# Substitutions in a minibinder against a lipocalin-like protein

The target is a bacterial lipocalin-like domain-containing protein, and the sequence shown may be just one domain of it. The site lies across several of its strands and nearby loops.

Target sequence: MGESFEGNFNVDAMHTMDGSNYQIAASGEASEYGRVYLSYTFSNKLSLNEMGEFTGYAWTQNGEDIVTATLQGVWKKNGAVFDMYTFDAVSNGVINVATGELDLVNKTMKFKVAPLK

Starting minibinder, 72 residues: NNNGIKITLLQKFTVILIYDGEEIINYVAIYEVEKGDESSIWALRIEIKGDETTIYLYNFDEEIEETKTIKN

Here is the predicted structure of the unmutated complex.
């Protein structure tokens, strides 16, 4: 595995159009990617107790360089926060795995990210 | 089927990557594995790159990955 890093993001918005799928927007900066925008859809398609899945997209810009990614994973309620386990496919051919914490009360989203080869 | 172990499929998806002009197909399934009172999240990833298939098994909680490559 490659070198790990941390990402610290703010939740900008939470939306739902159907009461079952929740769109969560977050943003911040990560040193290798510059400005980062994250867009998730959280769901619970298996109707599991306090667990479900998400998909999403990342858009980053560092100067003139734009990198995108697809995000897919699972969430698990942990008291007042949600643990996130994410598998990210970056447009440059890198796969990143991350564990994270989504805190909707304090509007934070934090990750420990590691690239897989 | 191991005593006291439950495995639940949580999500599966396919990721296709382009690296050096080569298409690399990844089939991914994410599981919860429960043993007693402990739970962990794992990803099984099957990577197809040319004539090679590599199976990755990643434990998100311990950050440990195991691999096996099979040439077709």
């Amino acid at each position: 595995m490659g070198e790990s890093f941390e990402g610290n993001f703010n939740v900008d918005a939470m939306h739902t159009m159907d009461g079952s799928n929740y769109q969560i927007a977050a943003s911040g900066e990560a040193s290798e990617y510059g400005r980062v925008y994250l867009s998730y859809t959280f769901s619970n398609k298996l109707s599991l107790n306090e667990m479900g899945e998400f998909t999403g997209y990342a858009w980053t810009q560092n100067g003139e360089d734009i990198v995108t990614a697809t995000l897919q994973g699972v969430w698990k309620k942990n008291g007042a926060v949600f643990d996130m386990y994410t598998f990210d496919a970056v447009s440059n051919g890198v796969i990143n795995v991350a564990t994270g914490e989504l805190d909707l009360v304090n509007k934070t989203m934090k990750f420990k990210v590691a690239p897989l080869k | 089927n191991n005593n006291g172990i439950k495995i639940t499929l949580l999500q599966k998806f396919t990721v296709i990557l382009i690296y050096d002009g080569e298409e690399i197909i990844n089939y991914v399934a994410i599981y919860e594995v429960e043993k007693g009172d402990e739970s962990s999240i794992w990803a099984l990833r099957i990577e197809i790159k040319g004539d090679e298939t590599t199976i990755y098994l990643y434990n998100f909680d311990e950050e440990i990955e195991e691999t096996k490559t099979i040439k077709n």

Every structure and outcome here is a computed prediction, and none has been measured. Each variant is built from and compared with the reference, the best design so far. Target residues are always marked as such, and all others belong to the binder.

## Variant 1: F13Q

Problem: Is the F13Q variant predicted to bind the target worse than the reference?

Solution: Yes, the prediction is far worse. F13, in strand 1, rests against target Q72 and F87. With glutamine there, the binder cannot be placed reliably, leaving no new contacts to compare. A polar amide may sit poorly beside the ring of target F87, but this does not show that phenylalanine is required. The starting design remains the reference.

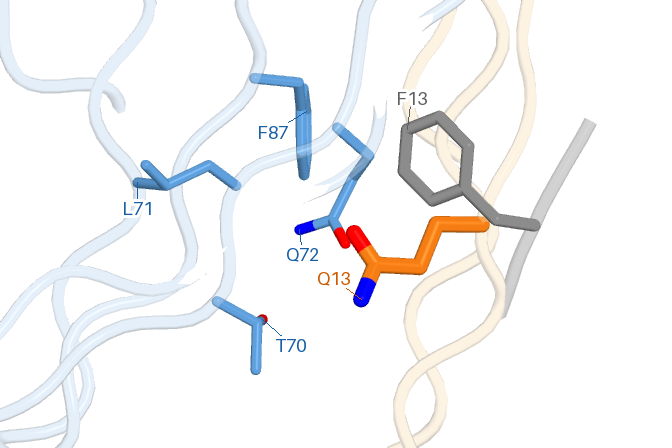
F13Q laid onto the earlier design's pose, with the old side chain gray, the new one orange, and target T70, L71, Q72 and F87 blue. Dashes in these pictures mark polar contacts in a single prediction; the text follows the consensus of the predictions, so the two can differ.

## Variant 2: Y19V+N26Y

Problem: Is Y19V+N26Y expected to be affinity-enhancing or affinity-reducing?

Solution: It is expected to be enhancing. Position 19 in strand 1 stays peripheral, grazing target N92 as tyrosine and target G93 as valine. In strand 2, N26 hardly reaches target I95, whereas Y26 lies against it. Elsewhere, L17 gains target G93, F60 gains target A98, and R45 loses target I95.

An aromatic ring plausibly covers isoleucine better than a short amide does, but neither substitution can be credited separately. Both enter the new reference.

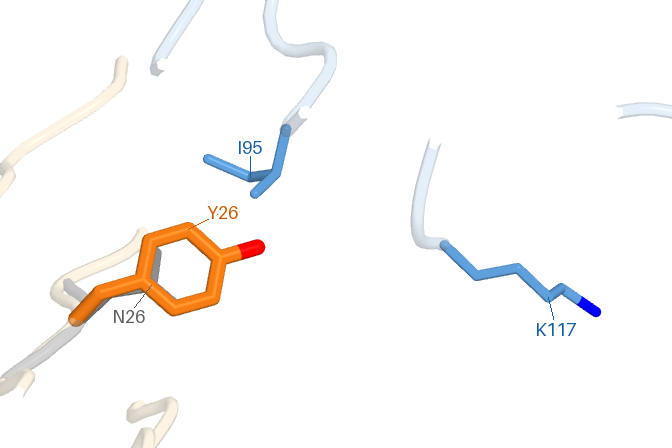
N26Y with target I95 and K117.

## Variant 3: S39Q

Problem: Where does the S39Q variant land relative to the reference in predicted binding?

Solution: On par. S39 in strand 3 forms a hydrogen bond with target K76, and Q39 does the same. A hydroxyl and an amide can each offer lysine an oxygen, so the added length appears to matter little. The reference keeps S39.

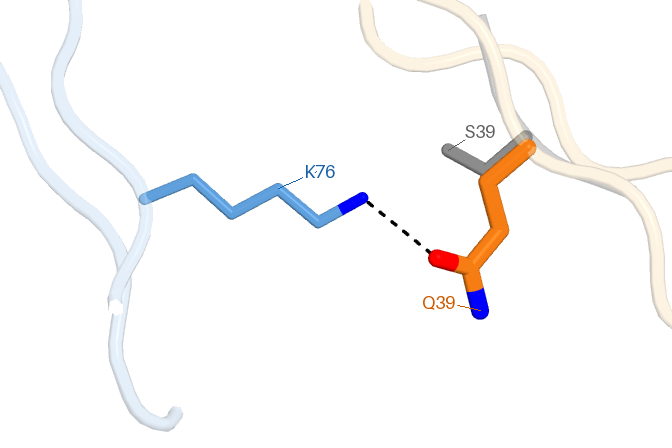
S39Q with target K76.

## Variant 4: I41A

Problem: Does I41A tend to improve or spoil modelled binding?

Solution: It tends to spoil it, and by a wide margin. Both isoleucine and alanine at this strand 3 position touch target Y85, but in the variant E32 loses target M51 and F60 loses target A98. Alanine offers the tyrosine ring much less nonpolar surface, which may loosen the surrounding fit even though the contact survives. I41 stays.

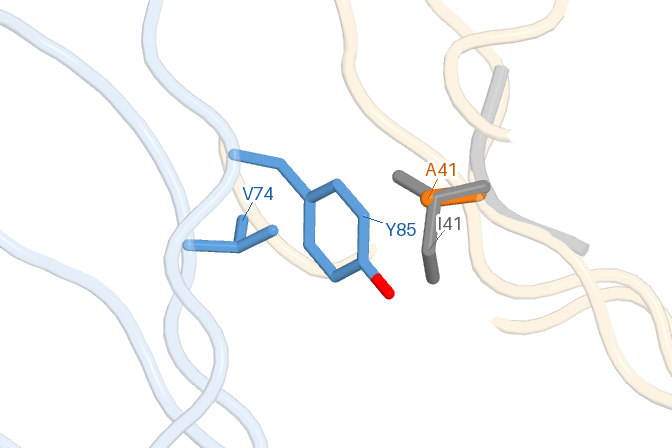
I41A with target V74 and Y85.

## Variant 5: L9E

Problem: Judge the L9E variant: does predicted binding drop?

Solution: No, it holds steady. Position 9 in strand 1 only brushes target L46, whether it is leucine or glutamate. So marginal a position probably leaves the new charge in water, where it costs little. The reference keeps L9.

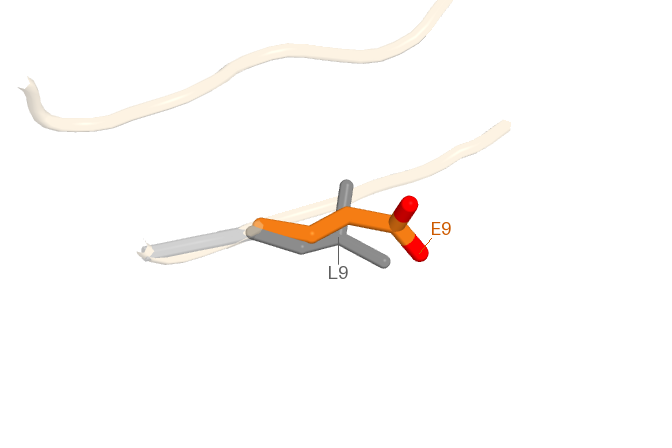
L9E, with no target residue close enough to be drawn.

## Variant 6: R45V

Problem: Classify the predicted effect of R45V as affinity-enhancing, affinity-reducing or neutral.

Solution: Affinity-enhancing, as modelled. R45 in strand 3 leans on target F87, and V45 keeps that contact while adding target L116. Y26 now meets target F87, Y56 meets target L116, and L17 takes over from V15 against target A89.

Valine is compact, nonpolar and well suited to a strand. It likely fits this hydrophobic patch better than a long, charged arginine and lets its neighbours settle closer. R45V is carried forward.

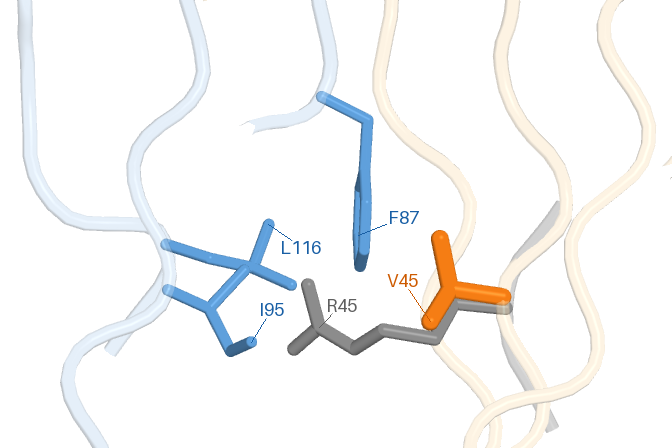
R45V with target F87, I95 and L116.

## Variant 7: E65L

Problem: Is the E65L variant computed to bind worse than the reference?

Solution: No, it is computed to bind better. E65 in strand 5 makes only glancing contact with target L116, while L65 nestles against both target M1 and L116. These loop residues have nonpolar side chains, so leucine probably buries surface that a carboxylate is poorly suited to cover. This variant becomes the reference.

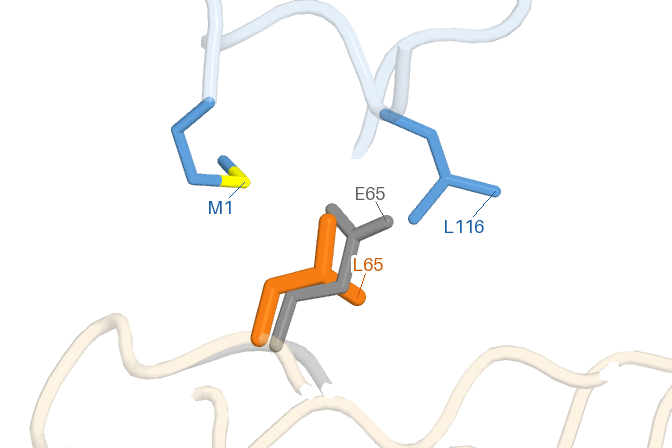
E65L with target M1 and L116.

## Variant 8: I41W

Problem: Is I41W expected to enhance or reduce affinity?

Solution: It is expected to reduce it. Where I41 touches target Y85, W41 also reaches target M51, V74 and K76. However, L10 and E32 both lose target M51, and F60 loses target V97. The bulky ring seems to make its contacts at its neighbours' expense. Together with I41A, this suggests a space that fits isoleucine closely, and I41 is retained.

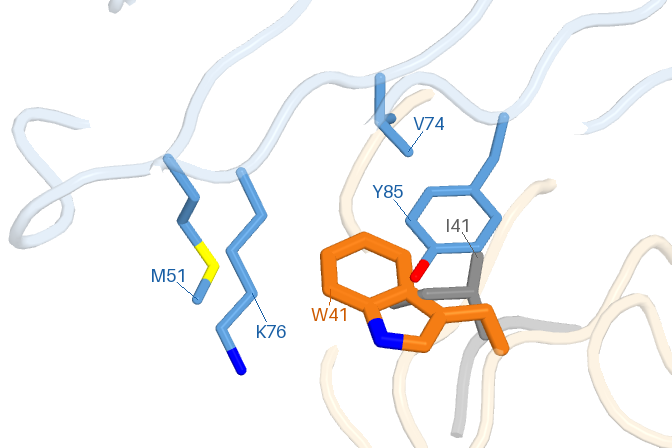
I41W with target M51, V74, K76 and Y85.

## Variant 9: F13S

Problem: Where does modelled binding place F13S relative to the reference?

Solution: About level with it. S13 keeps the contact with target Q72 but gives up target F87, while Q11 gains packing against target G73. The ring is therefore dispensable in this reference. The contrast with F13Q could reflect serine's smaller size or support from the substitutions adopted since, and the contacts do not settle which. F13 stays.

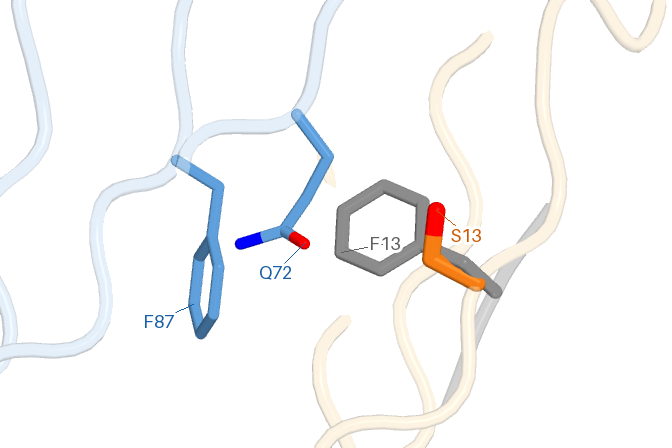
F13S with target Q72 and F87.

## Variant 10: Y58E

Problem: Would Y58E tend to improve or spoil predicted binding?

Solution: It tends to spoil it severely. Y58 in strand 4 lies against target M1 and V97. E58 has no lasting contact with the target, and the binder adopts a different pose. Replacing a broad ring with a charge beside nonpolar side chains plausibly removes a support for the original arrangement. The reference keeps Y58.

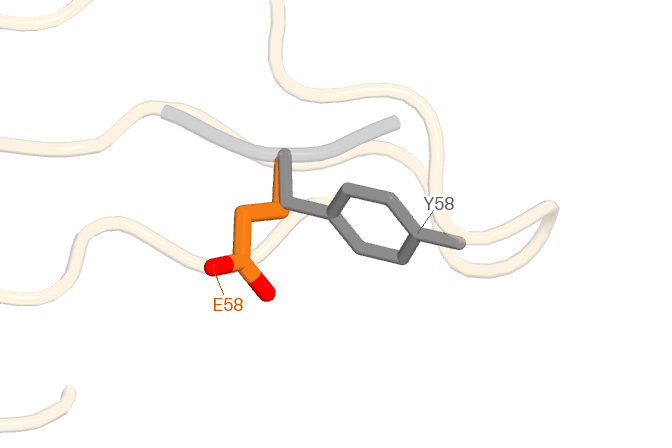
Y58E, with the old binder laid onto the new pose and no target residue near enough to draw.

## Variant 11: I41M+Y56Q

Problem: Judge I41M+Y56Q: does computed binding drop?

Solution: Yes, it drops steeply. In the reference, I41 meets target Y85, and Y56 in strand 4 meets target L116 and K117. Neither replacement holds a consistent contact, and the binder sits differently on the target. Flexible methionine may fit less snugly than branched isoleucine, and glutamine lacks tyrosine's flat surface, but their effects cannot be separated. Neither is kept.

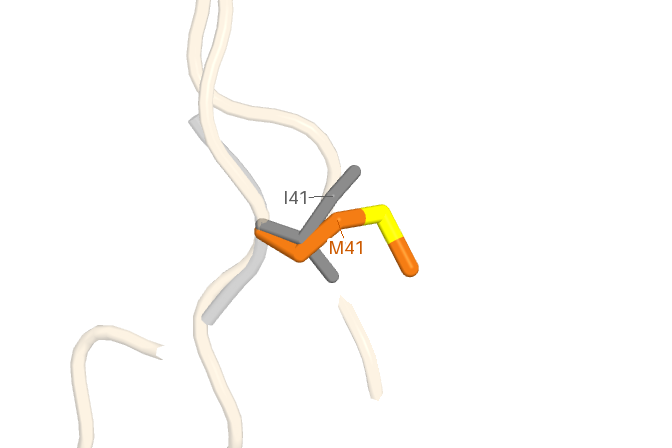
I41M, with the old binder laid onto the new pose and no target residue near enough to draw.

## Variant 12: Q11L

Problem: Classify Q11L by its expected effect on affinity: enhancing, reducing or neutral.

Solution: Neutral. Q11 in strand 1 rests on target E53 and forms hydrogen bonds to the backbone of target F54 and G73. Leucine's side chain cannot make those bonds, but it fits against target E53, G73 and V74, while I30 loses target G73. The new packing may offset the lost polar interactions. Q11 remains.

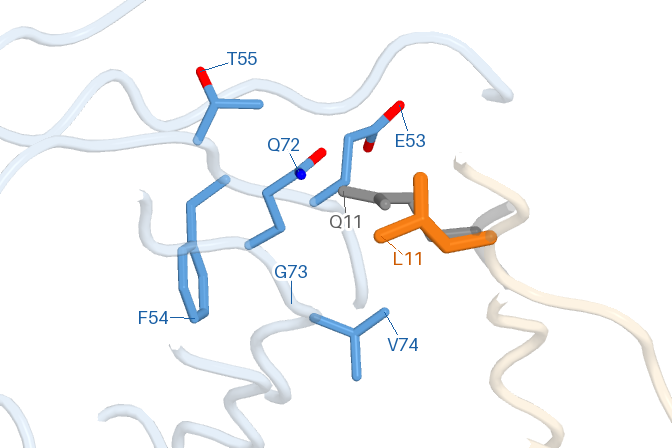
Q11L with target E53, F54, T55, Q72, G73 and V74.

## Variant 13: D61P

Problem: Is D61P predicted to bind worse than the reference?

Solution: Yes, it is predicted to be worse. D61, in a loop, just skims target Y85. P61 gains contact with target T99, but V45 loses target L116, and E63 loses both its packing and its salt bridge with target K112. Proline restricts the backbone and may reshape the loop, so no single lost contact need be the cause. D61 stays.

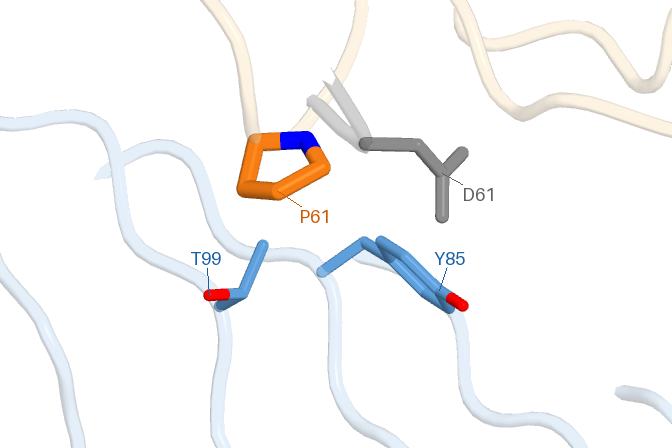
D61P with target Y85 and T99.

## Variant 14: Q11K+F60T

Problem: Is Q11K+F60T expected to be affinity-enhancing or affinity-reducing?

Solution: It is expected to be strongly reducing. K11 trades glutamine's hydrogen bonds to the target backbone for a salt bridge with target E53 and added packing against target Q72, G73 and V74. In the loop, F60 spans target Y85, T86, V97, A98 and T99, whereas T60 retains only target Y85. V15 also gains target F87, and I30 loses target G73.

Losing the ring's broad coverage is a plausible cause, though this pair alone cannot establish it. The reference is unchanged.

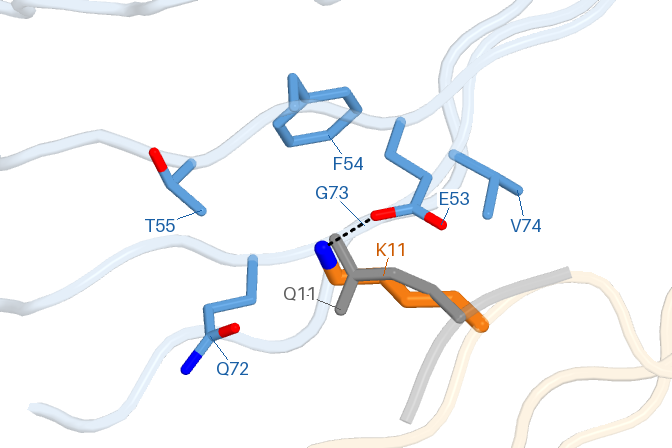
Q11K with target E53, F54, T55, Q72, G73 and V74.

## Variant 15: Y58Q

Problem: Where does Y58Q land relative to the reference in predicted binding?

Solution: Far below it. The contacts of Y58 with target M1 and V97 disappear, Q58 finds no stable partner, and the pose changes. Since uncharged glutamine also fares badly, charge alone is unlikely to explain Y58E. The shared loss of the aromatic ring fits both results. Y58 is retained.

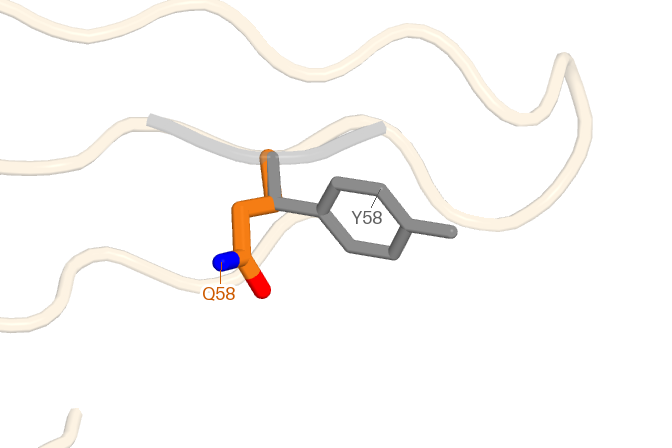
Y58Q, with the old binder laid onto the new pose and no target residue near enough to draw.

## Variant 16: E63Q

Problem: Does E63Q tend to improve or spoil modelled binding?

Solution: It seems to do neither. E63 in strand 5 lies against target K112 and forms a salt bridge with it, while Q63 only grazes target T99. Water competes well for exposed charges, which may make this bridge cheap to lose. That also suggests the cost of D61P goes beyond the broken bridge. The reference keeps E63.

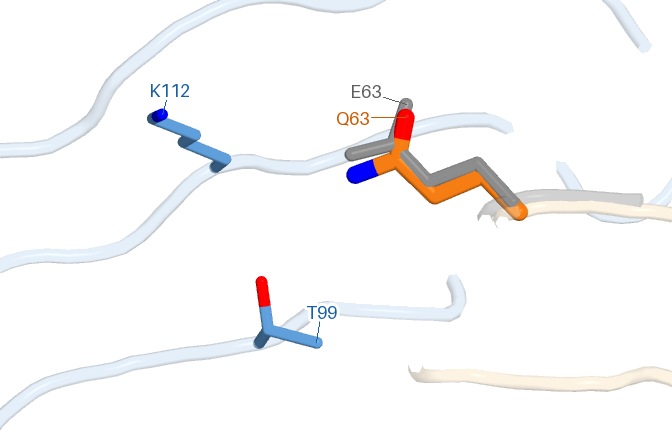
E63Q with target T99 and K112.

## Variant 17: Q11K

Problem: Judge Q11K on its own: does predicted binding drop?

Solution: No, it holds steady. K11 keeps the hydrogen bond to the backbone of target F54 but loses the one to target G73. It contacts target E53, G73 and V74 and adds a salt bridge with target E53, apparently an even exchange. This points to F60T as the main liability in variant 14, although the two substitutions could interact. Q11 stays.

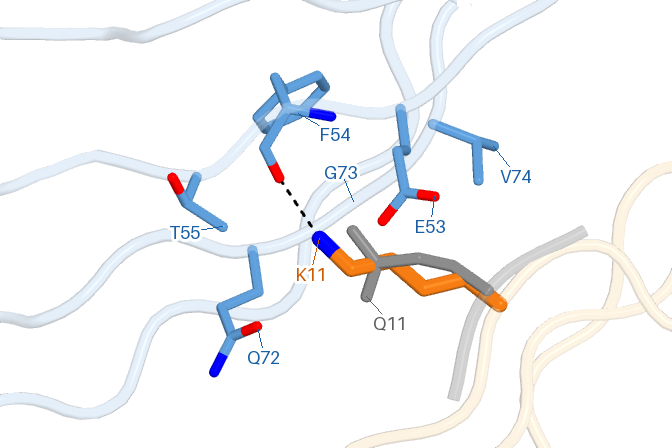
Q11K alone, with target E53, F54, T55, Q72, G73 and V74.

## Variant 18: I64T

Problem: Classify the computed effect of I64T as affinity-enhancing, affinity-reducing or neutral.

Solution: Affinity-enhancing, by prediction. Neither isoleucine nor threonine at this strand 5 position keeps contact with the target. Elsewhere, V45 loses target L116 and F60 loses target V97, so the contacts do not explain the gain. I64T is carried forward.

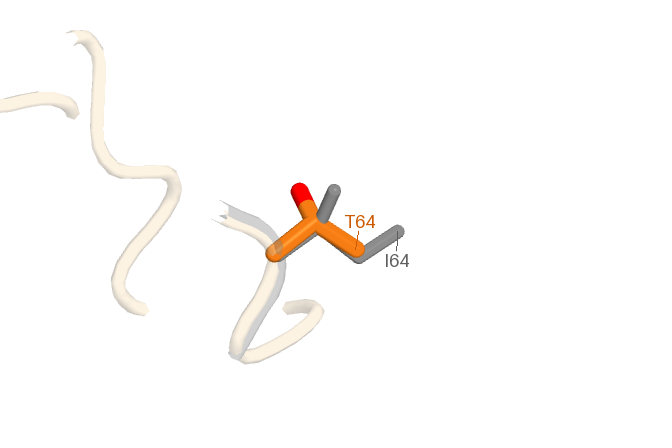
I64T, with no target residue close enough to be drawn.

## The best design

Variant 18 is the best overall, carrying Y19V+N26Y+R45V+I64T+E65L. Its predicted binding is far better than that of the starting design, and its interface is modelled with confidence.

Final sequence: NNNGIKITLLQKFTVILIVDGEEIIYYVAIYEVEKGDESSIWALVIEIKGDETTIYLYNFDEETLETKTIKN

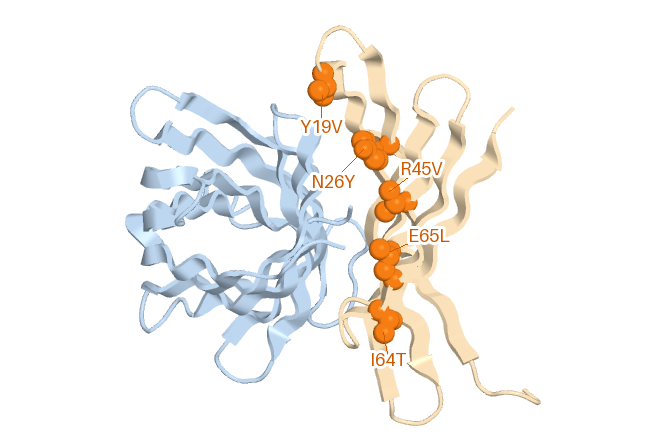
The whole final complex, with the target pale blue, the binder pale orange, and side chains that differ from the start as orange spheres.

## What this target wants from a binder

The predictions favor well-fitted nonpolar contact, with the clearest support for isoleucine at 41 against target Y85 and an aromatic ring at 58 against target M1 and V97. Less directly, they favor phenylalanine at 60, spread over target Y85, T86, A98 and T99. They also prefer nonpolar side chains to the original charges at 45 and 65: valine beside target F87, and leucine beside target M1 and L116. Y26, which in the final design covers target F87 and I95 and hydrogen-bonds to target K117, is supported only together with V19. Threonine is favored at 64 for no evident interface reason.

There is more latitude at 9, 11, 39 and 63, where the substitutions tried change little. Position 13 accepts serine in a later reference, although glutamine is very costly in the starting design.

The predictions argue against shrinking or greatly enlarging I41, replacing the rings at 58 or 60 with smaller polar side chains, and putting proline at 61. An added contact or salt bridge does not by itself signal better predicted binding, so each is best weighed against what the rest of the interface loses.